Design review of an antibody Fv against a Metamycoplasmataceae thioredoxin family protein

Target sequence: MFSLLKFKEAEEFIKNNPNNIIYLLFTTNWCGDCHMMMPICESVSYEYSNHDNISFIQVDAEEAGIFRKDSPYKVERVPTHVFIKNSKIRSIMYEYITKDIIINEIDQLRYEK

Starting Fv: VH: EVQLQQSGPELVKPGASVKMSCKASGYTFTKYHMHWVKQKPGQGLEWIGFIIPGFGFAKYNEKFKGKATLTSDKSSSTAYMELSSLTSKDSAVYYCARLDNGFEQKVYWGQGTTLTVSS VL: DVLMTQTPLSLPVSLGDQASISCRSSQSLESKYGYSSLEWYLQKPGQSPKLLIYKLSNLASGVPDRFSGSGSGTDFTLKISRVEAEDLGVYYCFQRSFSPYTFGGGTKLEIK

Modelled complex:
Amino acid sequence: MFSLLKFKEAEEFIKNNPNNIIYLLFTTNWCGDCHMMMPICESVSYEYSNHDNISFIQVDAEEAGIFRKDSPYKVERVPTHVFIKNSKIRSIMYEYITKDIIINEIDQLRYEK
Amino acid sequence: EVQLQQSGPELVKPGASVKMSCKASGYTFTKYHMHWVKQKPGQGLEWIGFIIPGFGFAKYNEKFKGKATLTSDKSSSTAYMELSSLTSKDSAVYYCARLDNGFEQKVYWGQGTTLTVSS
Amino acid sequence: DVLMTQTPLSLPVSLGDQASISCRSSQSLESKYGYSSLEWYLQKPGQSPKLLIYKLSNLASGVPDRFSGSGSGTDFTLKISRVEAEDLGVYYCFQRSFSPYTFGGGTKLEIK
């Protein structure tokens, strides 16, 4: 299940959990693609519920003031899917993506040393 | 500048198939979805679906499953739509479009491809 | 499928008139995951559709401020405060909340 955090709280979580794989999802409350993606993203989170080192965070990008050109996580389109390991951004994806794409990315990060 | 250049008009017989193209320029083709839209003469617009270039995934309006097939070629930055088992109901203008959900919502439409299906 | 119903189908006007176009969705465009934006397009004869309004009320780049959008739930309105000749054509509302994405049937803005 995705935890809805303020941007500052999300940044603190990333810093304090350097060993976690983090799926960081930036959305807005008006976003049609976000509406379609959320059930898919929640389904992914349930598939990894037995993995305490994989975290699922949602941030409202407009509330955070980062839905703009040259934003810190390149949040230029919504939803923005950010995959983090070792407190570093590993990939960024935009708008509608498939469940298989999300799972493949998480599993790639799980199997690297 | 972003441009979507579609292939020229097609005149085909019922029962045939046709494959039309949409060549993208001015941006990184694989970073954005490509949508397709049908417009019959004097009628409204219908969304056909989109392709995620490079991943080989397409999402379709159920109405067009089995009729339309969306593909792409990342090396030529070109999206394709194939229409099969053509009938007169398929005669329309077909648009490709890039429909972003960006902070500045920018959309780009091709010029349209006219398909005429006649016996 | 979300049905988008536009009224009127044809809207005859004189230049300088105010015009108002209605769009109604068969279900709310809101969900527990947030609102979905409604878009308005203008298609002039022989041209591709051009985005006018996104997120219910935001003007697209280069669209004059005589255009405005409003609405909520299932009822949406596009207004033109003073119609100019360049505004003539067919207007479509468009929803991208629910697959399949759907357009309204169009409203033709034309001279009396």
């Amino acid at each position: 299940m995705f935890s809805l955090l303020k941007f500052k709280e999300a940044e603190e979580f990333i810093k304090n959990n350097p060993n976690n794989i983090i799926y960081l999802l930036f959305t807005t409350n008006w976003c049609g693609d976000c509406h379609m993606m959320m059930p898919i993203c929640e389904s992914v989170s349930y598939e990894y519920s037995n993995h305490d080192n994989i975290s699922f965070i949602q941030v409202d990008a407009e509330e955070a003031g980062i839905f703009r050109k040259d934003s810190p996580y390149k949040v230029e389109r919504v939803p923005t899917h950010v995959f983090i390991k070792n407190s570093k951004i590993r990939s960024i994806m935009y708008e509608y993506i498939t469940k298989d794409i999300i799972i493949n990315e998480i599993d790639q990060l799980r199997y690297e040393k | 500048e972003v441009q979507l250049q579609q292939s020229g008009p097609e005149l085909v017989k019922p029962g045939a198939s046709v494959k039309m193209s949409c060549k993208a320029s001015g941006y990184t083709f694989t970073k954005y979805h490509m949508h397709w839209v049908k417009q019959k003469p004097g009628q409204g617009l219908e969304w056909i679906g989109f392709i995620i270039p490079g991943f080989g995934f397409a999402k379709y309006n159920e109405k067009f499953k089995g009729k339309a097939t969306l593909t792409s070629d990342k090396s030529s930055s070109t999206a394709y739509m194939e229409l099969s088992s053509l009938t007169s109901k398929d005669s329309a203008v077909y648009y490709c479009a890039r429909l972003d959900n960006g902070f500045e919502q920018k959309v780009y439409w091709g010029q349209g491809t006219t398909l005429t299906v006649s016996s | 499928d979300v049905l988008m119903t536009q009224t009127p189908l044809s809207l005859p006007v004189s230049l300088g008139d105010q015009a108002s176009i209605s769009c109604r969705s068969s279900q709310s465009l809101e969900s527990k995951y947030g609102y979905s934006s409604l878009e308005w397009y203008l298609q002039k004869p022989g041209q591709s559709p051009k985005l006018l309004i996104y997120k219910l009320s935001n003007l697209a780049s280069g669209v004059p401020d005589r255009f405005s959008g409003s609405g909520s739930g299932t009822d949406f309105t596009l207004k033109i405060s003073r119609v100019e000749a360049e505004d003539l054509g067919v207007y479509y509302c468009f929803q991208r909340s629910f697959s399949p994405y759907t357009f309204g049937g169009g409203t033709k803005l034309e001279i009396k």

The site centred on three stretches of the target: Asn29 to Met36, Glu76 to Val78, and Glu95 to Ile101, with further contacts around Glu62 and Phe67 to Lys69. In the starting design, heavy CDR-H3 reached across target Phe67, Glu76 and Val78, while CDR-H1 and CDR-H2 gathered around target Arg77 and Tyr96. The light chain covered target Trp30, His35 and Met36.

Residues are numbered sequentially along each chain, not by an antibody scheme. All structures and binding outcomes here were predicted by computer, and none was measured. Each trial was built on and compared with the best design at that point, called the parent.

Trial 1. Heavy Gly102→Leu, in CDR-H3, made predicted binding much weaker. The glycine had only grazed target Phe67, Glu76 and Arg77, and the variant could not be placed reliably on the target. Glycine takes little room and allows backbone turns that other residues resist, so leucine may have crowded the site or bent the loop.

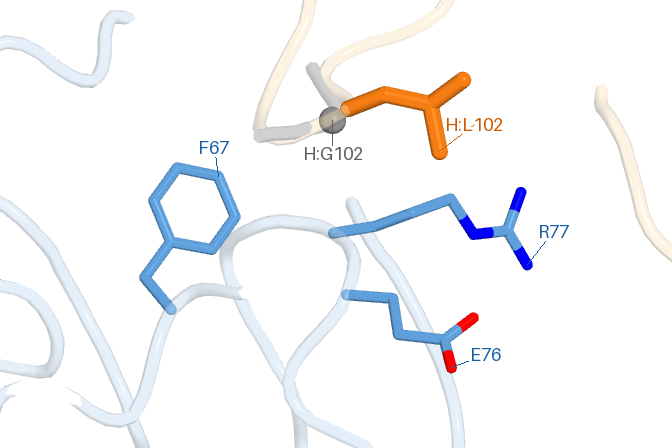
Heavy Gly102→Leu beside target Phe67, Glu76 and Arg77, with the old residue in gray, the new side chain in orange and target residues in blue. Only one of the repeated predictions is pictured each time, with dashes for its possible hydrogen bonds; the text goes by what most predictions agree on, which may be fewer bonds.

Trial 2. With heavy Phe50→Tyr, in CDR-H2, the design was expected to be a much weaker binder. The phenylalanine had rested against target Tyr96, and adding a single hydroxyl left no dependable model of the complex. Possibly the tip of the ring had neither space nor a hydrogen-bond partner for a polar group.

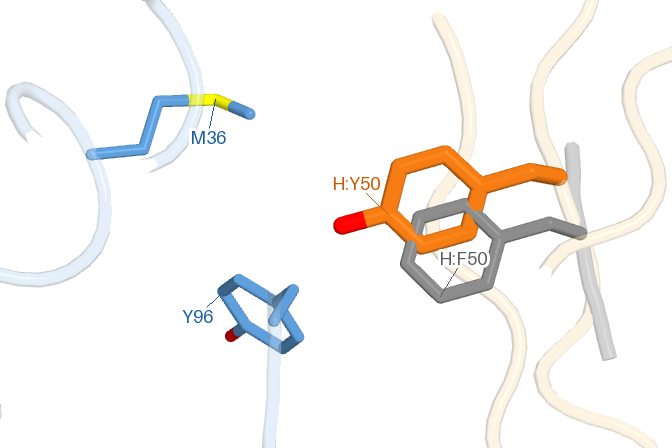
Heavy Phe50→Tyr with target Met36 and Tyr96.

Trial 3. Predicted binding was far weaker after heavy Tyr32→Asp, in CDR-H1. The tyrosine had lain against target Arg77. Aspartate could in principle pair with that arginine, yet no trustworthy binding arrangement emerged. The swap removed a broad packing surface and put a negative charge near target Glu95, either of which could have hurt.

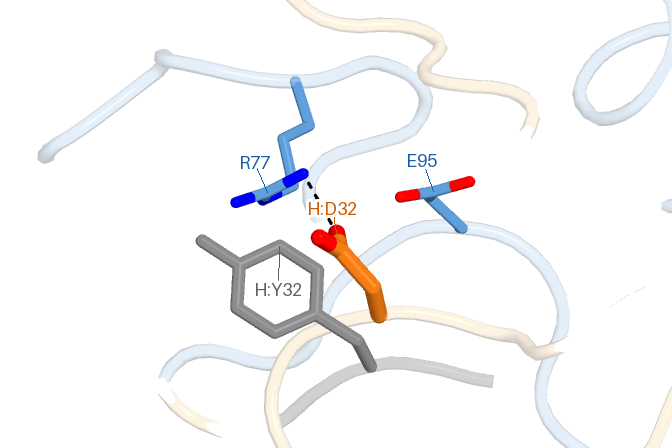
Heavy Tyr32→Asp with target Arg77 and Glu95.

Trial 4. Heavy Gly102→Glu gave much weaker predicted binding. In place of the glycine's light contact with target Phe67, Glu76 and Arg77, the fit became uncertain, despite the positive charge available on Arg77. Since hydrophobic and acidic side chains fared alike, space or loop shape seemed a likelier limit than polarity.

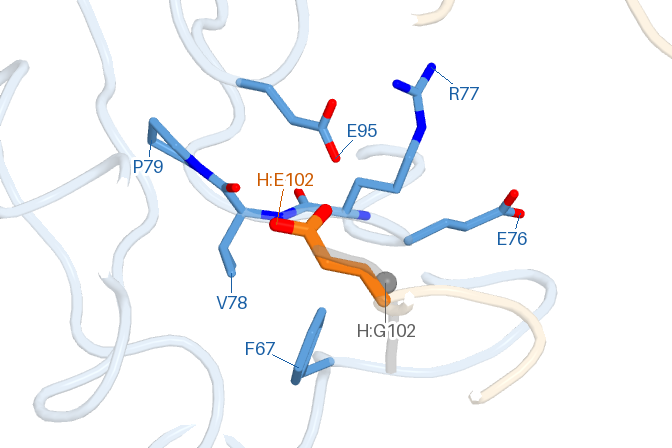
Heavy Gly102→Glu, laid onto the parent's pose, among target Phe67, Glu76, Arg77, Val78, Pro79 and Glu95.

Trial 5. Heavy Tyr32→Thr and heavy Phe103→Ile together produced what was expected to be a far weaker binder. In the parent, heavy Tyr32 met target Arg77. Heavy Phe103, in CDR-H3, nestled against target Phe67, Arg68, Lys69 and Glu76, with a backbone hydrogen bond to Glu76. The variant had no reliable placement. Both swaps traded a flat ring for a smaller branched side chain, and their effects could not be separated.

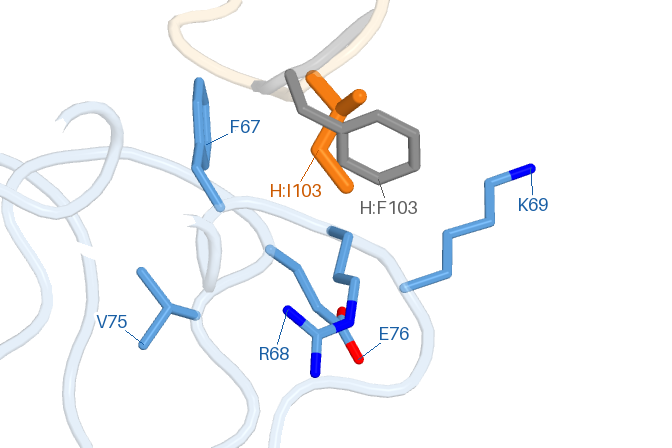
Heavy Phe103→Ile with target Phe67, Arg68, Lys69, Val75 and Glu76.

Trial 6. Heavy Asn101→Arg, in CDR-H3, left predicted binding about the same, and the parent was retained. The arginine gave up the asparagine's hydrogen bond to target Asp33 and its packing against target Val78 and Glu95, but kept the backbone hydrogen bonds to those last two. Elsewhere, heavy Phe55 picked up target Met93 and heavy Phe57 left target Tyr96. This suggested that the backbone at heavy position 101 mattered more than the side-chain contacts.

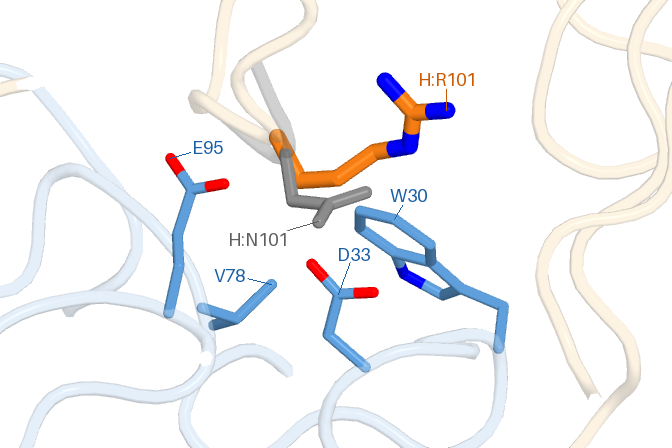
Heavy Asn101→Arg with target Trp30, Asp33, Val78 and Glu95.

Trial 7. After heavy Phe55→Leu, in CDR-H2, predicted binding was essentially unchanged, and the swap was not kept. Leucine leaned on target Ile101 as phenylalanine had. This hydrophobic contact with a target helix apparently did not require an aromatic ring.

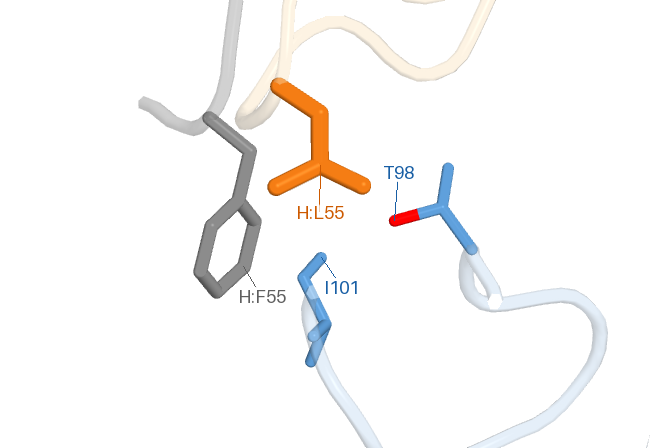
Heavy Phe55→Leu with target Thr98 and Ile101.

Trial 8. Pairing heavy Gly102→Phe with light Gly34→Tyr, in CDR-L1, made predicted binding much weaker. Both glycines had only brushed the target, the heavy one at Phe67, Glu76 and Arg77 and the light one at Asn29. With rings in their place, the complex could not be modelled with confidence. Given trials 1 and 4, the heavy swap could have been enough, so little was learned about the light one.

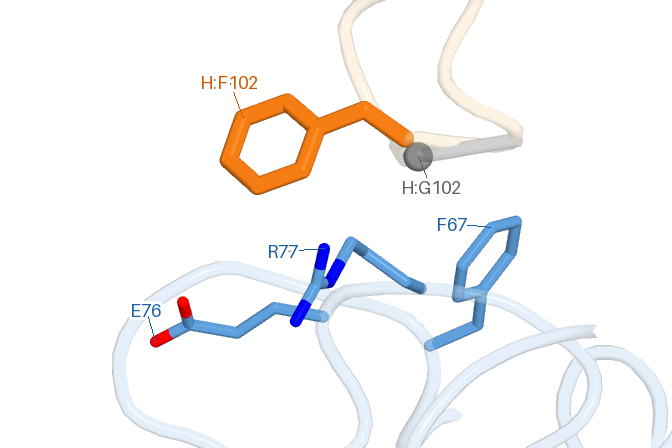
Heavy Gly102→Phe with target Phe67, Glu76 and Arg77.

Trial 9. Light Tyr35→Arg, in CDR-L1, made predicted binding stronger, and this design became the parent. The tyrosine had made backbone hydrogen bonds with target Asn29 and Trp30. Arginine kept the first, lay against Trp30 instead of bonding to it, and added a backbone hydrogen bond to target His35. Light Ser37 now bonded to the backbone of target Trp30 through its side chain instead of its own backbone. Arginine's flat, positive end suits a tryptophan ring, which may have contributed to the gain.

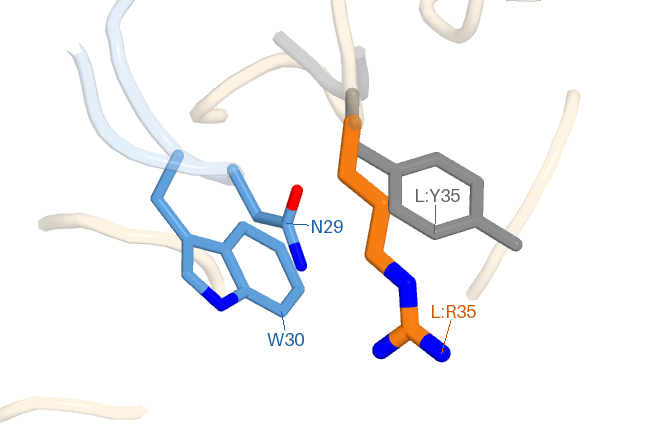
Light Tyr35→Arg with target Asn29 and Trp30.

Trial 10. The heavy Asn101→Ile variant was expected to be a much weaker binder. Isoleucine only skimmed target Arg77, and the asparagine's contacts with target Asp33, Val78 and Glu95 were gone, backbone bonds included. Light Ser37 also lost its bond to target Trp30. A new hydrogen bond from heavy Tyr32 to target Arg77 and packing of heavy Asp100 against target Glu95 did not compensate. Unlike the tolerated arginine, isoleucine branches next to the backbone, which may have pushed the loop out of register.

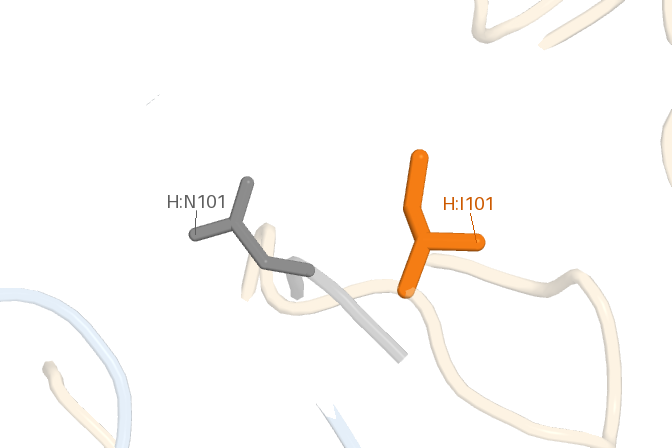
Heavy Asn101→Ile, with the parent laid onto the variant's pose and no target residue drawn.

Trial 11. Light Ser31→Asn and light Arg35→Phe, both in CDR-L1, left predicted binding far weaker. The asparagine preserved the serine's hydrogen bond to target His35, packed against that residue and bonded to the backbone of target Asn29. The phenylalanine touched target Asn29 and Trp30 but lacked the arginine's charge and backbone hydrogen bonds, and heavy Asn101 stopped packing against target Glu95. Losing the arginine was the more plausible cause, though neither swap was tried alone.

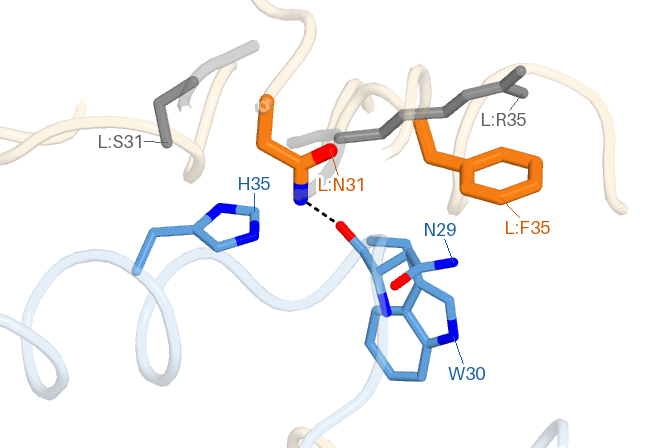
Light Arg35→Phe and light Ser31→Asn with target Asn29, Trp30 and His35.

Trial 12. Predicted binding was weaker with light Ser36→Leu, in CDR-L1. The serine had scarcely met target Trp30, whereas leucine settled against target His35. Neighbouring light Ser37, however, lost its hydrogen bond to the backbone of target Trp30. The added packing may have come at the cost of the loop's fit.

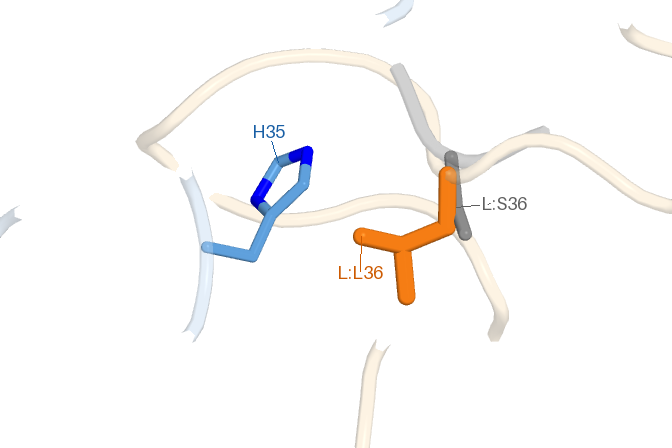
Light Ser36→Leu with target His35.

Trial 13. Heavy Phe103→Ser yielded what was expected to be a much weaker binder. Without the ring that had spanned target Phe67, Arg68, Lys69 and Glu76, no convincing complex formed in the model. Serine could in principle make the same backbone bond to Glu76, so the missing side-chain packing was the probable cause.

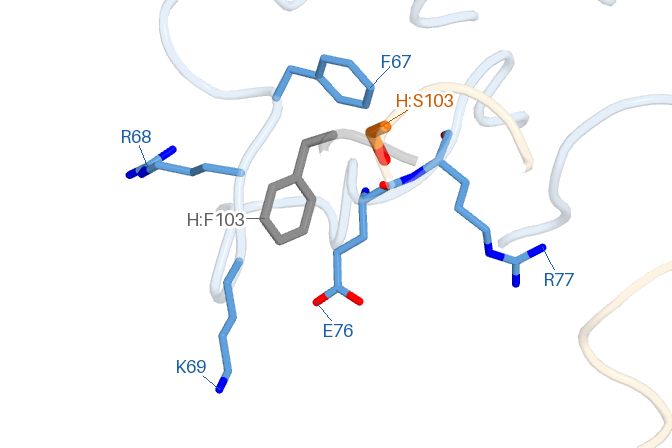
Heavy Phe103→Ser, laid onto the parent's pose, with target Phe67, Arg68, Lys69, Glu76 and Arg77.

Trial 14. With heavy Tyr32→Arg and heavy His33→Asn, both in CDR-H1, predicted binding was stronger, and both swaps passed into the parent. The arginine still lay against target Arg77, despite their like charges, and formed a salt bridge with target Glu95. The asparagine gave up the histidine's packing against target Tyr96, kept the hydrogen bond to its backbone, and used its own backbone to bond to Glu95. Nearby, heavy Asp100 gained a salt bridge with target Arg77, heavy Phe50 reached target Met36, and heavy Ile52 reached target Ile97. Heavy Lys31 lost its bond to target Arg77, and heavy Asn101 let go of target Glu95. Better charge pairing would fit both this result and trial 3, but neither swap could be credited alone.

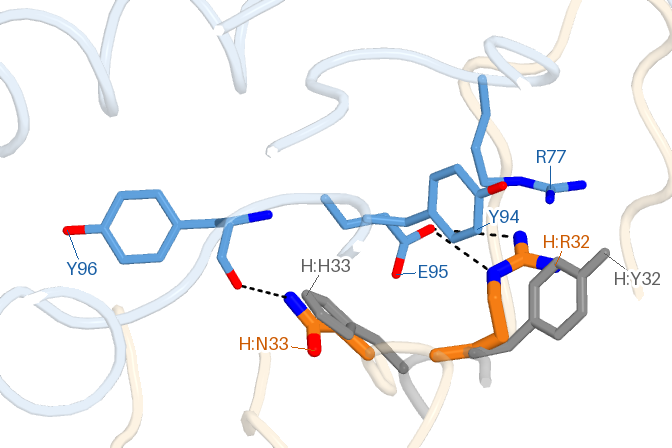
Heavy His33→Asn and heavy Tyr32→Arg with target Arg77, Tyr94, Glu95 and Tyr96.

Trial 15. Light Arg35→Tyr, combined with light Phe98→Tyr in CDR-L3, made predicted binding much weaker. In this parent, light Arg35 lay against target Trp30 and formed a salt bridge with target Glu62. The restored tyrosine hardly reached either, and light Ser31 also came away from Trp30. Light Tyr98 packed against target His35, which the phenylalanine had only grazed. Light Lys55 took up a salt bridge with target Glu62 and heavy Asn101 gained a hydrogen bond to target Val78, without offsetting the loss. Trial 9 pointed to the missing arginine, although the other swap may have added to the damage.

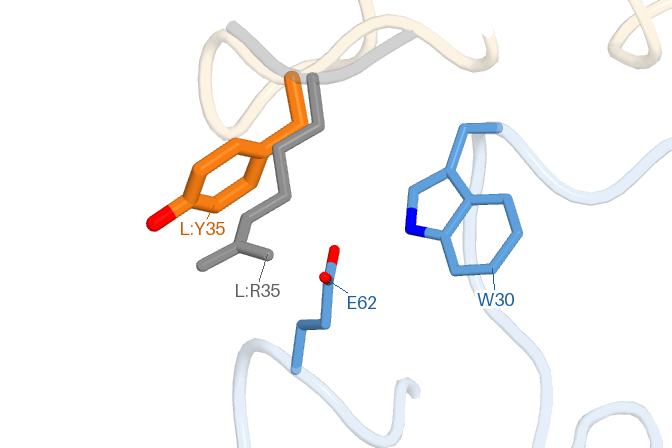
Light Arg35→Tyr with target Trp30 and Glu62.

The best design was that of trial 14, carrying light Tyr35→Arg, heavy Tyr32→Arg and heavy His33→Asn. It was expected to be a much stronger binder than the starting Fv, and its interface was modelled with confidence.

Final Fv: VH: EVQLQQSGPELVKPGASVKMSCKASGYTFTKRNMHWVKQKPGQGLEWIGFIIPGFGFAKYNEKFKGKATLTSDKSSSTAYMELSSLTSKDSAVYYCARLDNGFEQKVYWGQGTTLTVSS VL: DVLMTQTPLSLPVSLGDQASISCRSSQSLESKYGRSSLEWYLQKPGQSPKLLIYKLSNLASGVPDRFSGSGSGTDFTLKISRVEAEDLGVYYCFQRSFSPYTFGGGTKLEIK

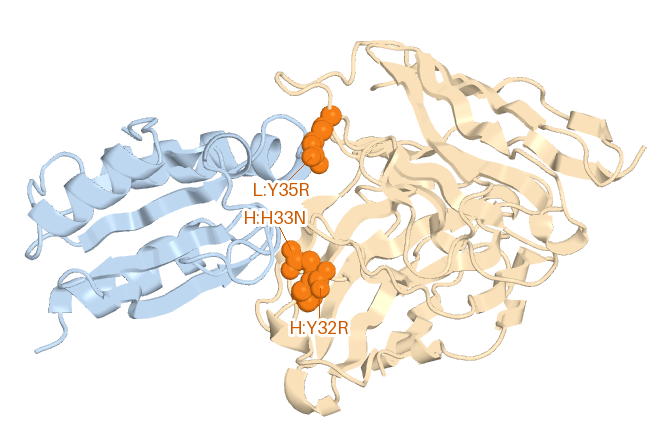
The whole final complex, with the target in pale blue, the binder in pale orange and the side chains that differ from the start as orange spheres.

The predictions favored a heavy CDR-H3 that kept its shape: glycine at 102, phenylalanine at 103 against target Phe67 and Arg68, and a residue at 101, asparagine or arginine, that preserved the backbone bond to target Val78. In heavy CDR-H2 they preferred phenylalanine to tyrosine at 50, beside target Tyr96, and accepted either phenylalanine or leucine at 55.

They also favored long, positive side chains that could both pack and reach the target's acidic residues. Light Arg35 did so at target Trp30 and Glu62, and heavy Arg32, tested only alongside heavy Asn33, did so at target Glu95. The changes to avoid, on these predictions, were bulk at heavy 102, isoleucine at heavy 101, a small side chain at heavy 103, aspartate at heavy 32, leucine at light 36, and an aromatic ring in place of light Arg35.